Mutations in an antibody Fv modelled against a dihydrodipicolinate synthase family protein

The starting design was an antibody Fv that sat across helices, strands and loops of its target, a dihydrodipicolinate synthase family protein. All structures and outcomes described here were computed, and none was measured experimentally.

Target sequence: MSAVRAGISGIMLPTVFPSLDHALPVLWDHVRRRPVRAAHRDFIRLCIGPGGGDGVAECLSRGGRWSVTLYIGDMTDWTAHPITITTRHAP

Starting design: VH: QVQLQQSGPRLVRPSQTLSLTCAISGDSVSADQILWSWIRQSPSRGLEWLGRTHYNSVLLNDYAVSVKSRITVNPDTSRNQFTLQLNSVTPEDTALYYCARLPPFPPPGEKDYWGQGTLVTVSS VL: QSALTQPASVSGSPGQSITISCTGTSSGLKNLLAVSWYQQHPDKAPKVLLYDTSERASGVSSRFSGSKSGNTASLTISGLQAEDQADYHCSSLASPYRYVFGGGTKLTVL

Predicted starting complex, target first:
């Protein structure tokens, strides 16, 4: 398993983890407590929450940089926070 | 404004490949994390999501289990469109086919966009 | 079998309220996530009514409302009108980027 660099813009500074399995619980912990719309929380949970991560791993295995934007707030007042995961070797 | 325009044949013979094209205006098929999907509708099965293509720095595709062995969905960035290819069709594949931009996690005020639909008949 | 179960049809008279259910099945979604609802008139593409179980899409009347309790989502149409006669579909996520639809419900007004 390769080390990964993961962060959430404005929430969690980019951090290197020994593997994706170590990174995902930390990322999810930052997300699950935020006031996000239910459909968006469901989507993020499927991607990086408990039982997730397969799509991230596939993206990284192809040399990609996995990203999704976290929208915090409600319908009228929200902010955008990209979640980004790369292998340690990628920029 | 995003618009999706479908094209392709309306009659396909059994065992052949069904091919449909969805041309996009007002957005880019290669836009990061936008889901470009194919959905079909028949009286017996209702709406059935078939698959999608999208980018997350690299191309990532996924397909419904029921058609996974026969389906391909590909973007064409030079023409700003995406295609459906469904191999080895049978009369069971007769349906109204839609392309769509379905947001899994819309920002507030976002909406889905659908093509006009193409009724494809699979018959000898 | 659809991963989401809807009644095949419902009916109501103008002015009444009706509710359409959407339930995750044991062969599909055990824990139903947030649901989208679509309205489809004859010969037209589906049009989203609600995202996120209860959030109305832009331009959708407040007569349409949604809720979820346990593994069942509900679409409620109050003050039923003739133009509400249409097919209604629910959808949810089965996995990241993968949607499933219910079998659809035909609403008859009269």
């Amino acid at each position: 398993m390769s080390a990964v660099r993961a962060g959430i813009s404005g929430i969690m500074l980019p951090t290197v983890f020994p593997s994706l399995d170590h990174a995902l619980p930390v990322l999810w912990d930052h997300v699950r407590r935020r006031p996000v719309r239910a459909a968006h929380r469901d989507f993020i949970r499927l991607c990086i929450g408990p039982g997730g991560g397969d799509g991230v791993a596939e993206c990284l295995s192809r040399g990609g940089r996995w990203s999704v934007t976290l929208y915090i707030g409600d319908m009228t007042d929200w902010t955008a926070h990209p979640i980004t995961i790369t292998t340690r070797h990628a920029p | 404004q995003v618009q999706l325009q479908q094209s392709g044949p309306r009659l396909v013979r059994p065992s052949q490949t069904l091919s449909l094209t969805c041309a996009i205006s007002g957005d880019s098929v290669s836009a990061d994390q936008i889901l470009w999907s194919w959905i079909r509708q028949s009286p017996s099965r209702g709406l059935e999501w078939l698959g999608r293509t999208h980018y997350n720095s690299v191309l990532l595709n996924d397909y419904a289990v029921s058609v996974k062995s026969r389906i391909t969905v590909n973007p064409d960035t030079s023409r700003n469109q995406f295609t459906l290819q469904l191999n080895s069709v049978t009369p069971e594949d007769t349906a109204l086919y839609y392309c769509a931009r379905l947001p899994p996690f819309p920002p507030p005020g976002e909406k889905d966009y659908w093509g006009q639909g193409t009724l494809v008949t699979v018959s000898s | 079998q659809s991963a989401l179960t809807q009644p095949a049809s419902v009916s109501g008279s103008p002015g009444q309220s009706i509710t359409i259910s959407c339930t995750g099945t044991s062969s599909g979604l055990k824990n139903l996530l947030a649901v989208s609802w679509y309205q489809q008139h004859p010969d037209k593409a589906p049009k989203v009514l609600l995202y996120d179980t209860s959030e109305r899409a832009s331009g959708v009347s407040s007569r349409f409302s949604g809720s979820k309790s346990g593994n069942t989502a509900s679409l409620t149409i109050s003050g039923l009108q003739a133009e509400d006669q249409a097919d209604y579909h629910c959808s949810s996520l089965a996995s990241p980027y993968r949607y499933v639809f219910g079998g659809g419900t035909k609403l008859t007004v009269l």

Residues are numbered sequentially along each chain, not by an antibody scheme. Heavy-chain CDR-H2 lay along target E58, C59, R62 and G64 to S67, while CDR-H3 reached target R37, H40, F43, Y71, M75 and W78. Light-chain CDR-L1 and CDR-L3 covered the helical target residues A39, D42, F43, L46 and C47, and CDR-L2 met target R37, A39 and M75. Each mutant was made from and compared with the parent, meaning the best design up to that point.

(1) Heavy-chain L60D was combined with light-chain P96A. The leucine had rested against target E58, C59 and R62, and the proline against target L46 and C47. Predicted binding was weaker, and the parent was kept. The aspartate formed a salt bridge with target R62, but the alanine retained only target C47, and heavy-chain V58 lost target C59 and G64. The charge pair probably did not repay the lost packing.

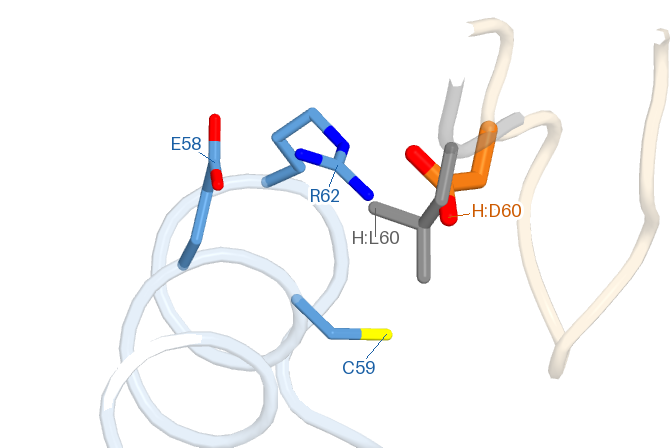
Heavy-chain L60D beside target E58, C59 and R62, with the old side chain gray, the new one orange and target residues blue. In every panel, a dashed line is a polar contact in that particular model; the description keeps to bonds found in a majority of the models.

(2) Heavy-chain P108F replaced a CDR-H3 proline that touched target M75 and W78. The mutation was computed to be favorable and was carried forward. The phenylalanine lay against target Y71 and W78, and light-chain E55 gained a salt bridge with target R37. A phenyl ring probably fitted this aromatic patch better than the smaller proline.

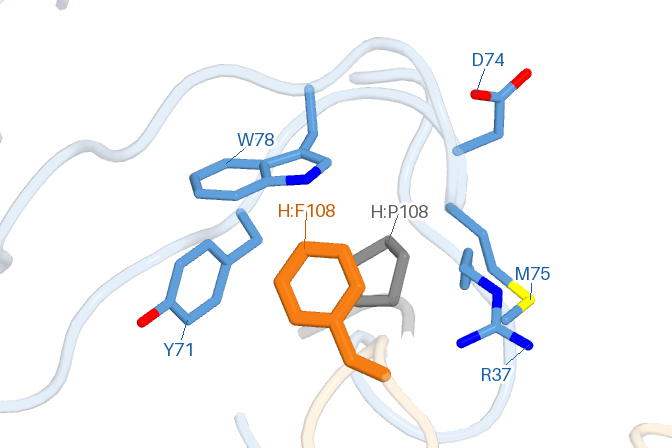
Heavy-chain P108F with target R37, Y71, M75 and W78.

(3) Heavy-chain F105Y accompanied light-chain L33Q/Y97L. In the parent, the phenylalanine touched target A39, the leucine target D42 and L46, and the tyrosine target F43. The predicted effect was strongly negative, and the mutant was dropped. Heavy-chain Y105 met target F43, and light-chain L97 met target F43, L46 and C47. However, light-chain Q33 lost target L46, and heavy-chain S57 moved its backbone hydrogen bond from target R65 to S67. A polar amide may have suited the nonpolar helix face poorly, although its effect was not isolated.

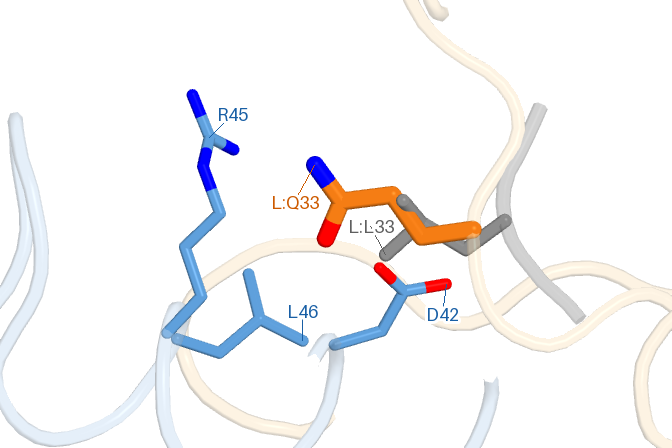
Light-chain L33Q with target D42, R45 and L46.

(4) Heavy-chain F108Y was paired with light-chain L33V/Y97N. The old residues contacted, respectively, target Y71 and W78, target D42 and L46, and target F43. Predicted binding was much weaker, so the parent stood. The new tyrosine and valine kept their predecessors' partners, whereas light-chain N97 left target F43 and only grazed target G55. Light-chain D52 also lost a hydrogen bond to the target A39 backbone. Removing a ring from target F43 was one plausible cause.

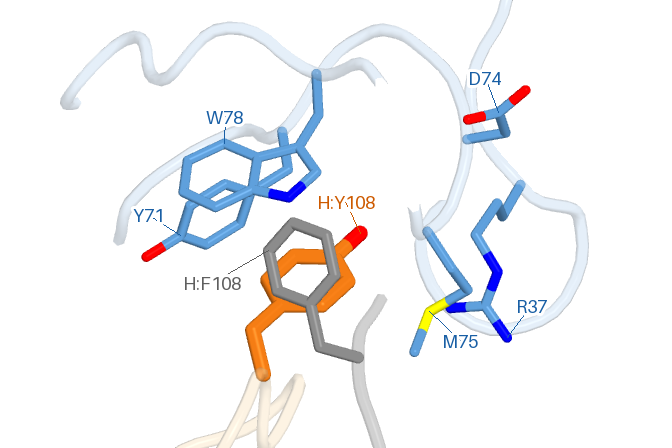
Heavy-chain F108Y with target Y71, M75 and W78.

(5) Heavy-chain N56Q lengthened a CDR-H2 side chain that leaned on target W66 and hydrogen-bonded to the target S67 backbone. It was computed to be unfavorable, and the parent was retained. Glutamine made the same contacts, which left the result unexplained.

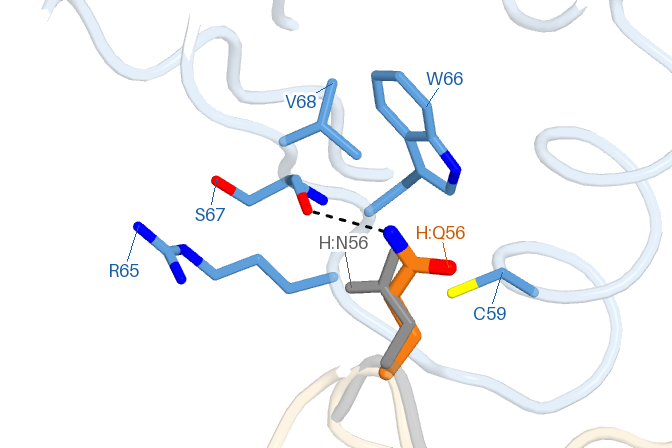
Heavy-chain N56Q with target C59, W66 and S67.

(6) Heavy-chain N56Q/P107L repeated that mutation beside target W66 and S67 and replaced a CDR-H3 proline touching target H40 and Y71. The pair was predicted to stabilize the complex, and this mutant became the parent. The leucine kept the proline's contacts and added a backbone hydrogen bond to target R37, which light-chain E55 released. Since N56Q alone had been unfavorable, the gain pointed to P107L. Leucine offers a backbone NH and more conformational freedom, either of which may have helped.

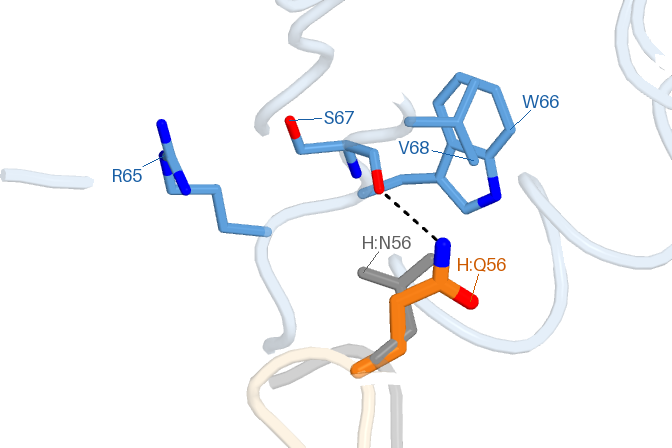
Heavy-chain N56Q with target R65, W66, S67 and V68.

(7) Heavy-chain F108P restored proline where phenylalanine had lain against target Y71 and W78. The reversion was predicted to destabilize the complex and was not kept. The proline reached only target M75, and heavy-chain L107 lost its hydrogen bond to target R37, although light-chain E55 regained its salt bridge there. This supported the inference that the phenyl ring supplied useful packing.

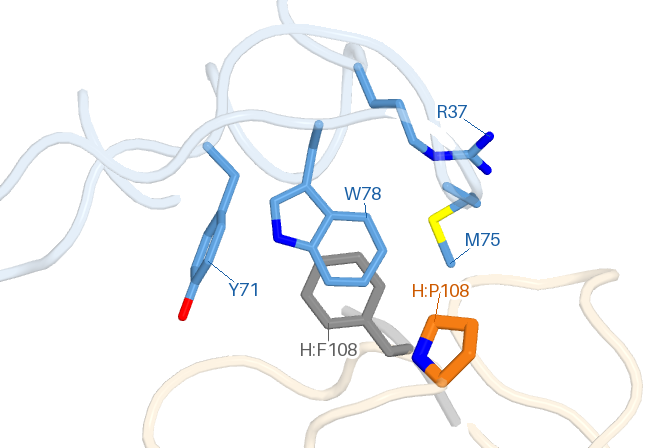
Heavy-chain F108P with target R37, Y71, M75 and W78.

(8) Heavy-chain V58M/F108R was combined with light-chain D52M. The valine had touched target R62 and G64, the phenylalanine had touched target Y71 and W78, and the aspartate had paired with target R37. The set was computed to be highly unfavorable and was discarded. No reliable bound arrangement emerged, so new contacts could not be assigned. Adding a positive charge near target R37 while removing its acidic partner may have contributed.

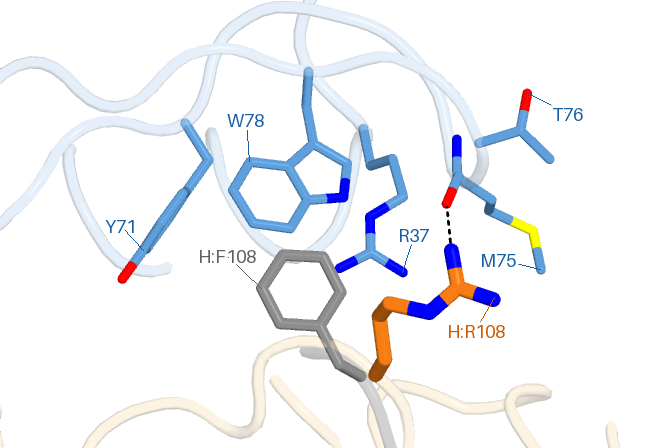
Heavy-chain F108R with target R37, Y71, M75 and W78.

(9) Heavy-chain L59F/F108P accompanied light-chain P96A. The leucine backbone had hydrogen-bonded to target R62, the phenylalanine had met target Y71 and W78, and the proline had met target L46 and C47. Predicted binding was essentially unchanged, and the parent stayed. Heavy-chain P108 again reached only target M75, heavy-chain F59 brushed target R62, and light-chain A96 kept the proline's contacts. A new hydrogen bond from the light-chain A34 backbone to target D42 may have helped offset the loss of heavy-chain F108.

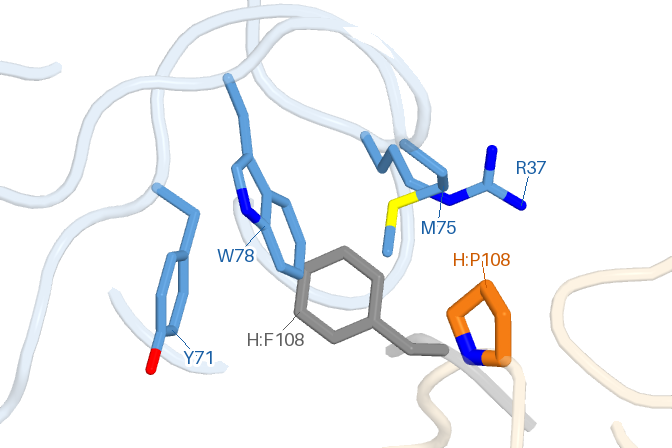
Heavy-chain F108P near target R37, Y71, M75 and W78.

(10) Heavy-chain F105P/L107P altered CDR-H3, where the phenylalanine contacted target A39, H40 and F43, and the leucine contacted target R37, H40 and Y71. The predicted effect was negative, and the parent was kept. Heavy-chain P105 retained only target F43, while heavy-chain P107 lacked the backbone hydrogen bond to target R37. The result fitted the earlier preference for leucine at 107, but the two mutations were not separated.

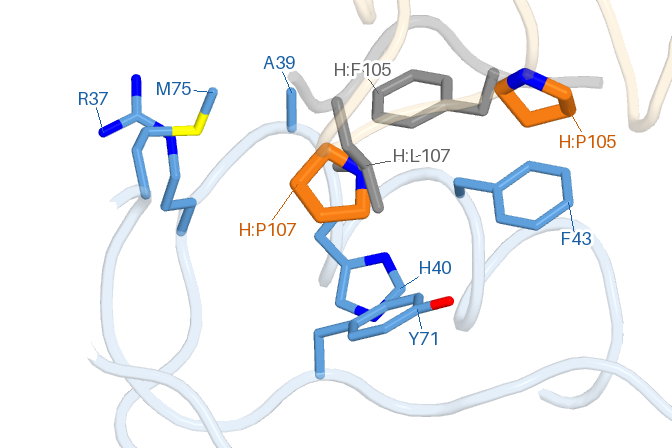
Heavy-chain F105P/L107P with target R37, A39, H40, F43 and Y71.

(11) Heavy-chain L59F was joined by light-chain K30E/A34L in CDR-L1. The leucine backbone had bonded to target R62, the lysine had no steady partner, and the alanine scarcely reached target A39. Predicted binding was stronger, and all three mutations were carried forward. Light-chain E30 formed a salt bridge with target R45, and light-chain L34 settled against target A39, while heavy-chain F59 only skimmed target R62. Charge complementarity and fuller packing on the helix were both plausible contributors.

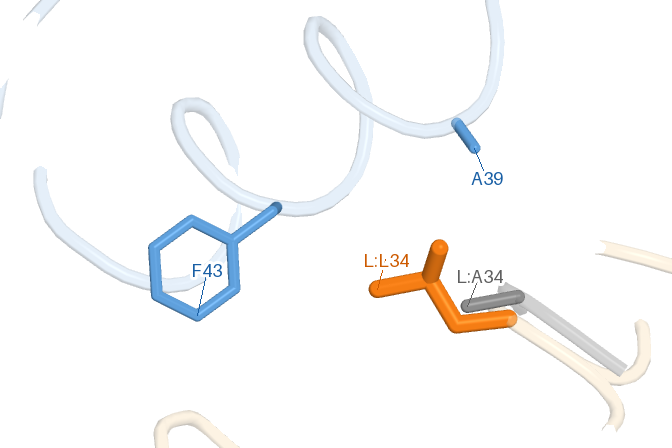
Light-chain A34L with target A39 and F43.

(12) Heavy-chain L107K was combined with light-chain E30W/D52T. The leucine had contacted target R37 and H40, and the glutamate and aspartate had formed salt bridges with target R45 and R37, respectively. The set was predicted to destabilize the complex greatly and was rejected. The lysine made only glancing contact with target Y71, the tryptophan found no steady partner, and the threonine rested on target A39. Losing both charge pairs and placing lysine near an arginine probably outweighed a restored salt bridge between light-chain E55 and target R37.

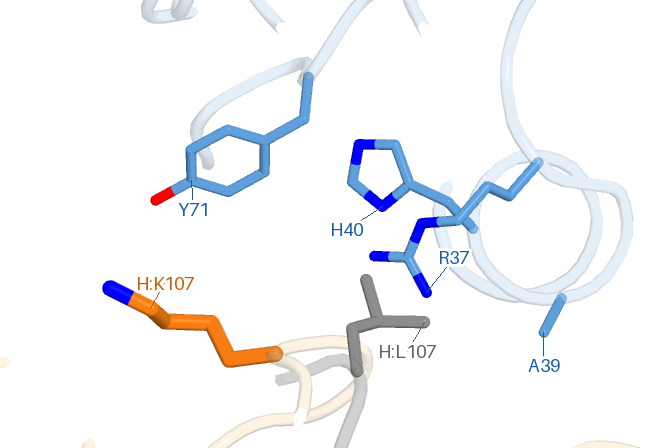
Heavy-chain L107K with target R37, H40 and Y71.

(13) Heavy-chain F59Q was paired with light-chain L33N. The phenylalanine had lightly touched target R62, and the leucine had lain against target D42 and L46. Predicted binding was far weaker, and the parent remained. The glutamine stayed peripheral, while the asparagine kept target L46, lost target D42 and hydrogen-bonded to target R45. Because the contacts changed at light-chain 33, reduced nonpolar coverage of the helix seemed the likelier cause.

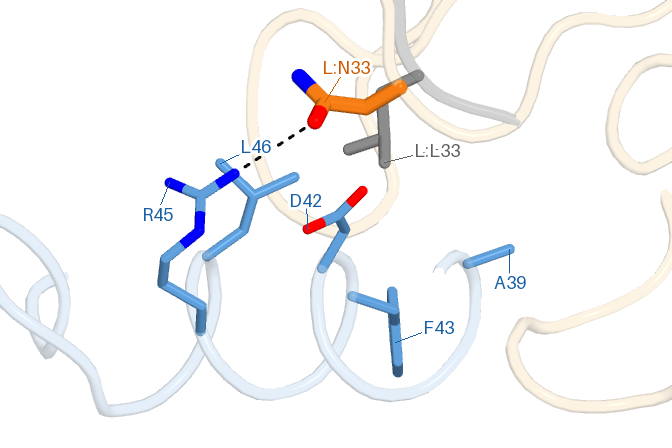
Light-chain L33N with target D42, R45 and L46.

(14) Heavy-chain F105P accompanied light-chain T53D/P96Y. The phenylalanine had touched target H40 and F43, the threonine had no persistent contact, and the CDR-L3 proline had touched target L46 and C47. The predicted effect was positive, and the mutant became the parent. Light-chain Y96 lay against target F43, C47 and G55 and hydrogen-bonded to target W66. Heavy-chain P105 kept target F43, and heavy-chain P106 gained target H40 and Y71 as heavy-chain L107 withdrew from target R37 and H40. Light-chain D53 sat near the like-charged target D42. The tyrosine may have outweighed that repulsion, but it was not tested alone.

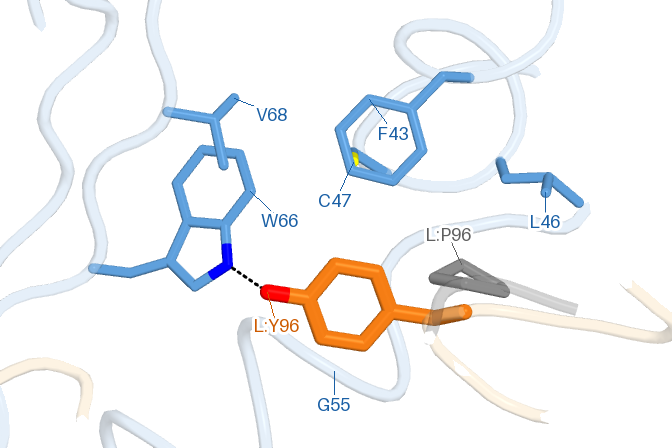
Light-chain P96Y with target F43, L46, C47, G55 and W66.

(15) Heavy-chain Q56E/N61Y/F108W altered CDR-H2 and CDR-H3. The glutamine had engaged target W66 and the S67 backbone, the asparagine had no steady contact, and the phenylalanine had met target Y71, M75 and W78. The combination was computed to be strongly unfavorable and was dropped. The mutant could not be placed on the target with confidence. A charge beside the target strand or an oversized ring at heavy-chain 108 might have been responsible.

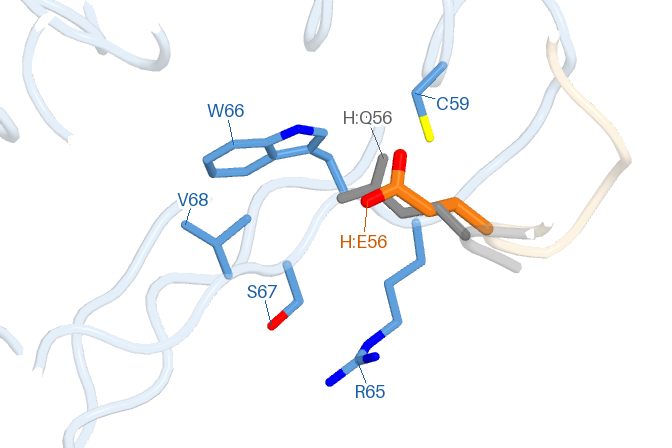
Heavy-chain Q56E, laid onto the parent's pose, with target R65, W66, S67 and V68.

(16) Heavy-chain Q56I was combined with light-chain Y96M. The glutamine had touched target W66 and bonded to the S67 backbone, while the tyrosine had touched target F43, C47 and G55 and bonded to target W66. Predicted binding was weaker, and the parent was retained. The isoleucine still met target W66, and the methionine spread across target F43, C47, G55, V56 and W66, but both hydrogen bonds disappeared. Nonpolar contact alone apparently did not replace them.

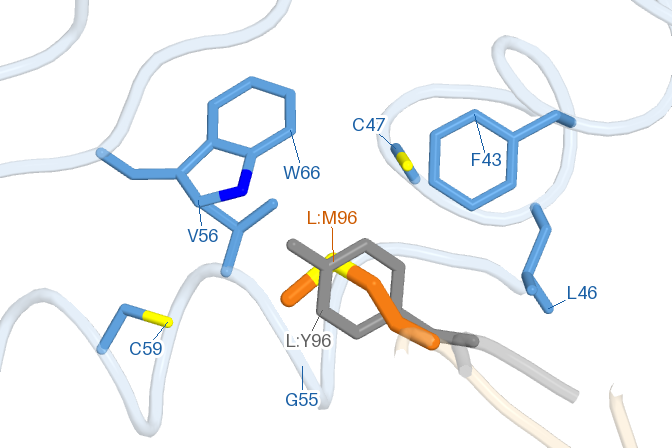
Light-chain Y96M with target F43, C47, G55, V56 and W66.

The best design overall was mutant 14, which carried heavy-chain N56Q/L59F/F105P/P107L/P108F and light-chain K30E/A34L/T53D/P96Y. Its predicted binding was much stronger than that of the starting design, and its interface was modelled with confidence.

Final design: VH: QVQLQQSGPRLVRPSQTLSLTCAISGDSVSADQILWSWIRQSPSRGLEWLGRTHYQSVFLNDYAVSVKSRITVNPDTSRNQFTLQLNSVTPEDTALYYCARLPPPPLFGEKDYWGQGTLVTVSS VL: QSALTQPASVSGSPGQSITISCTGTSSGLENLLLVSWYQQHPDKAPKVLLYDDSERASGVSSRFSGSKSGNTASLTISGLQAEDQADYHCSSLASYYRYVFGGGTKLTVL

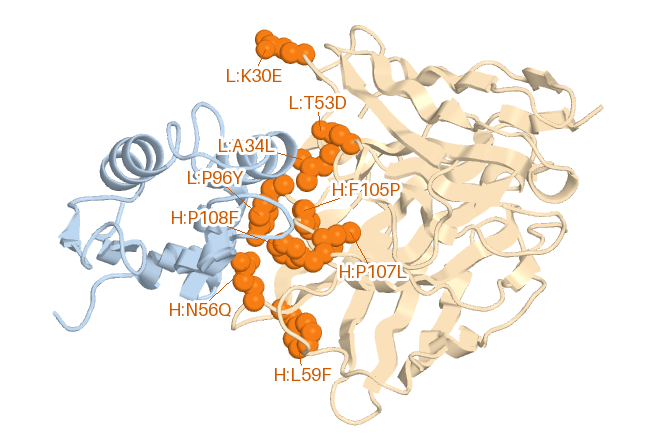
The whole final complex, with the target pale blue, the binder pale orange and side chains that differ from the start as orange spheres.

The predictions favored nonpolar coverage of the target's helical face and aromatic patch. The clearest evidence supported phenylalanine at heavy-chain 108, against target Y71 and W78, followed by leucine over proline at heavy-chain 107. Combined mutations suggested leucines at light-chain 33 and 34 over target A39, D42, F43 and L46, tyrosine at light-chain 97 on target F43, and tyrosine at light-chain 96, where it could both pack and hydrogen-bond to target W66.

Around this core, the favored design held the target R65 and S67 backbone through neutral polar residues at heavy-chain 33, 56 and 57, and kept leucine at heavy-chain 60. Light-chain D52 and K68 paired with the oppositely charged target R37 and D42. An acid at light-chain 30 may also have helped, although its salt bridge was not among the final contacts. The predictions argued against polar replacements at light-chain 33, positive charges at heavy-chain 107 or 108, acids at heavy-chain 56 or 60, and loss of light-chain D52 or Y97, with the caution that each was tested only alongside other mutations.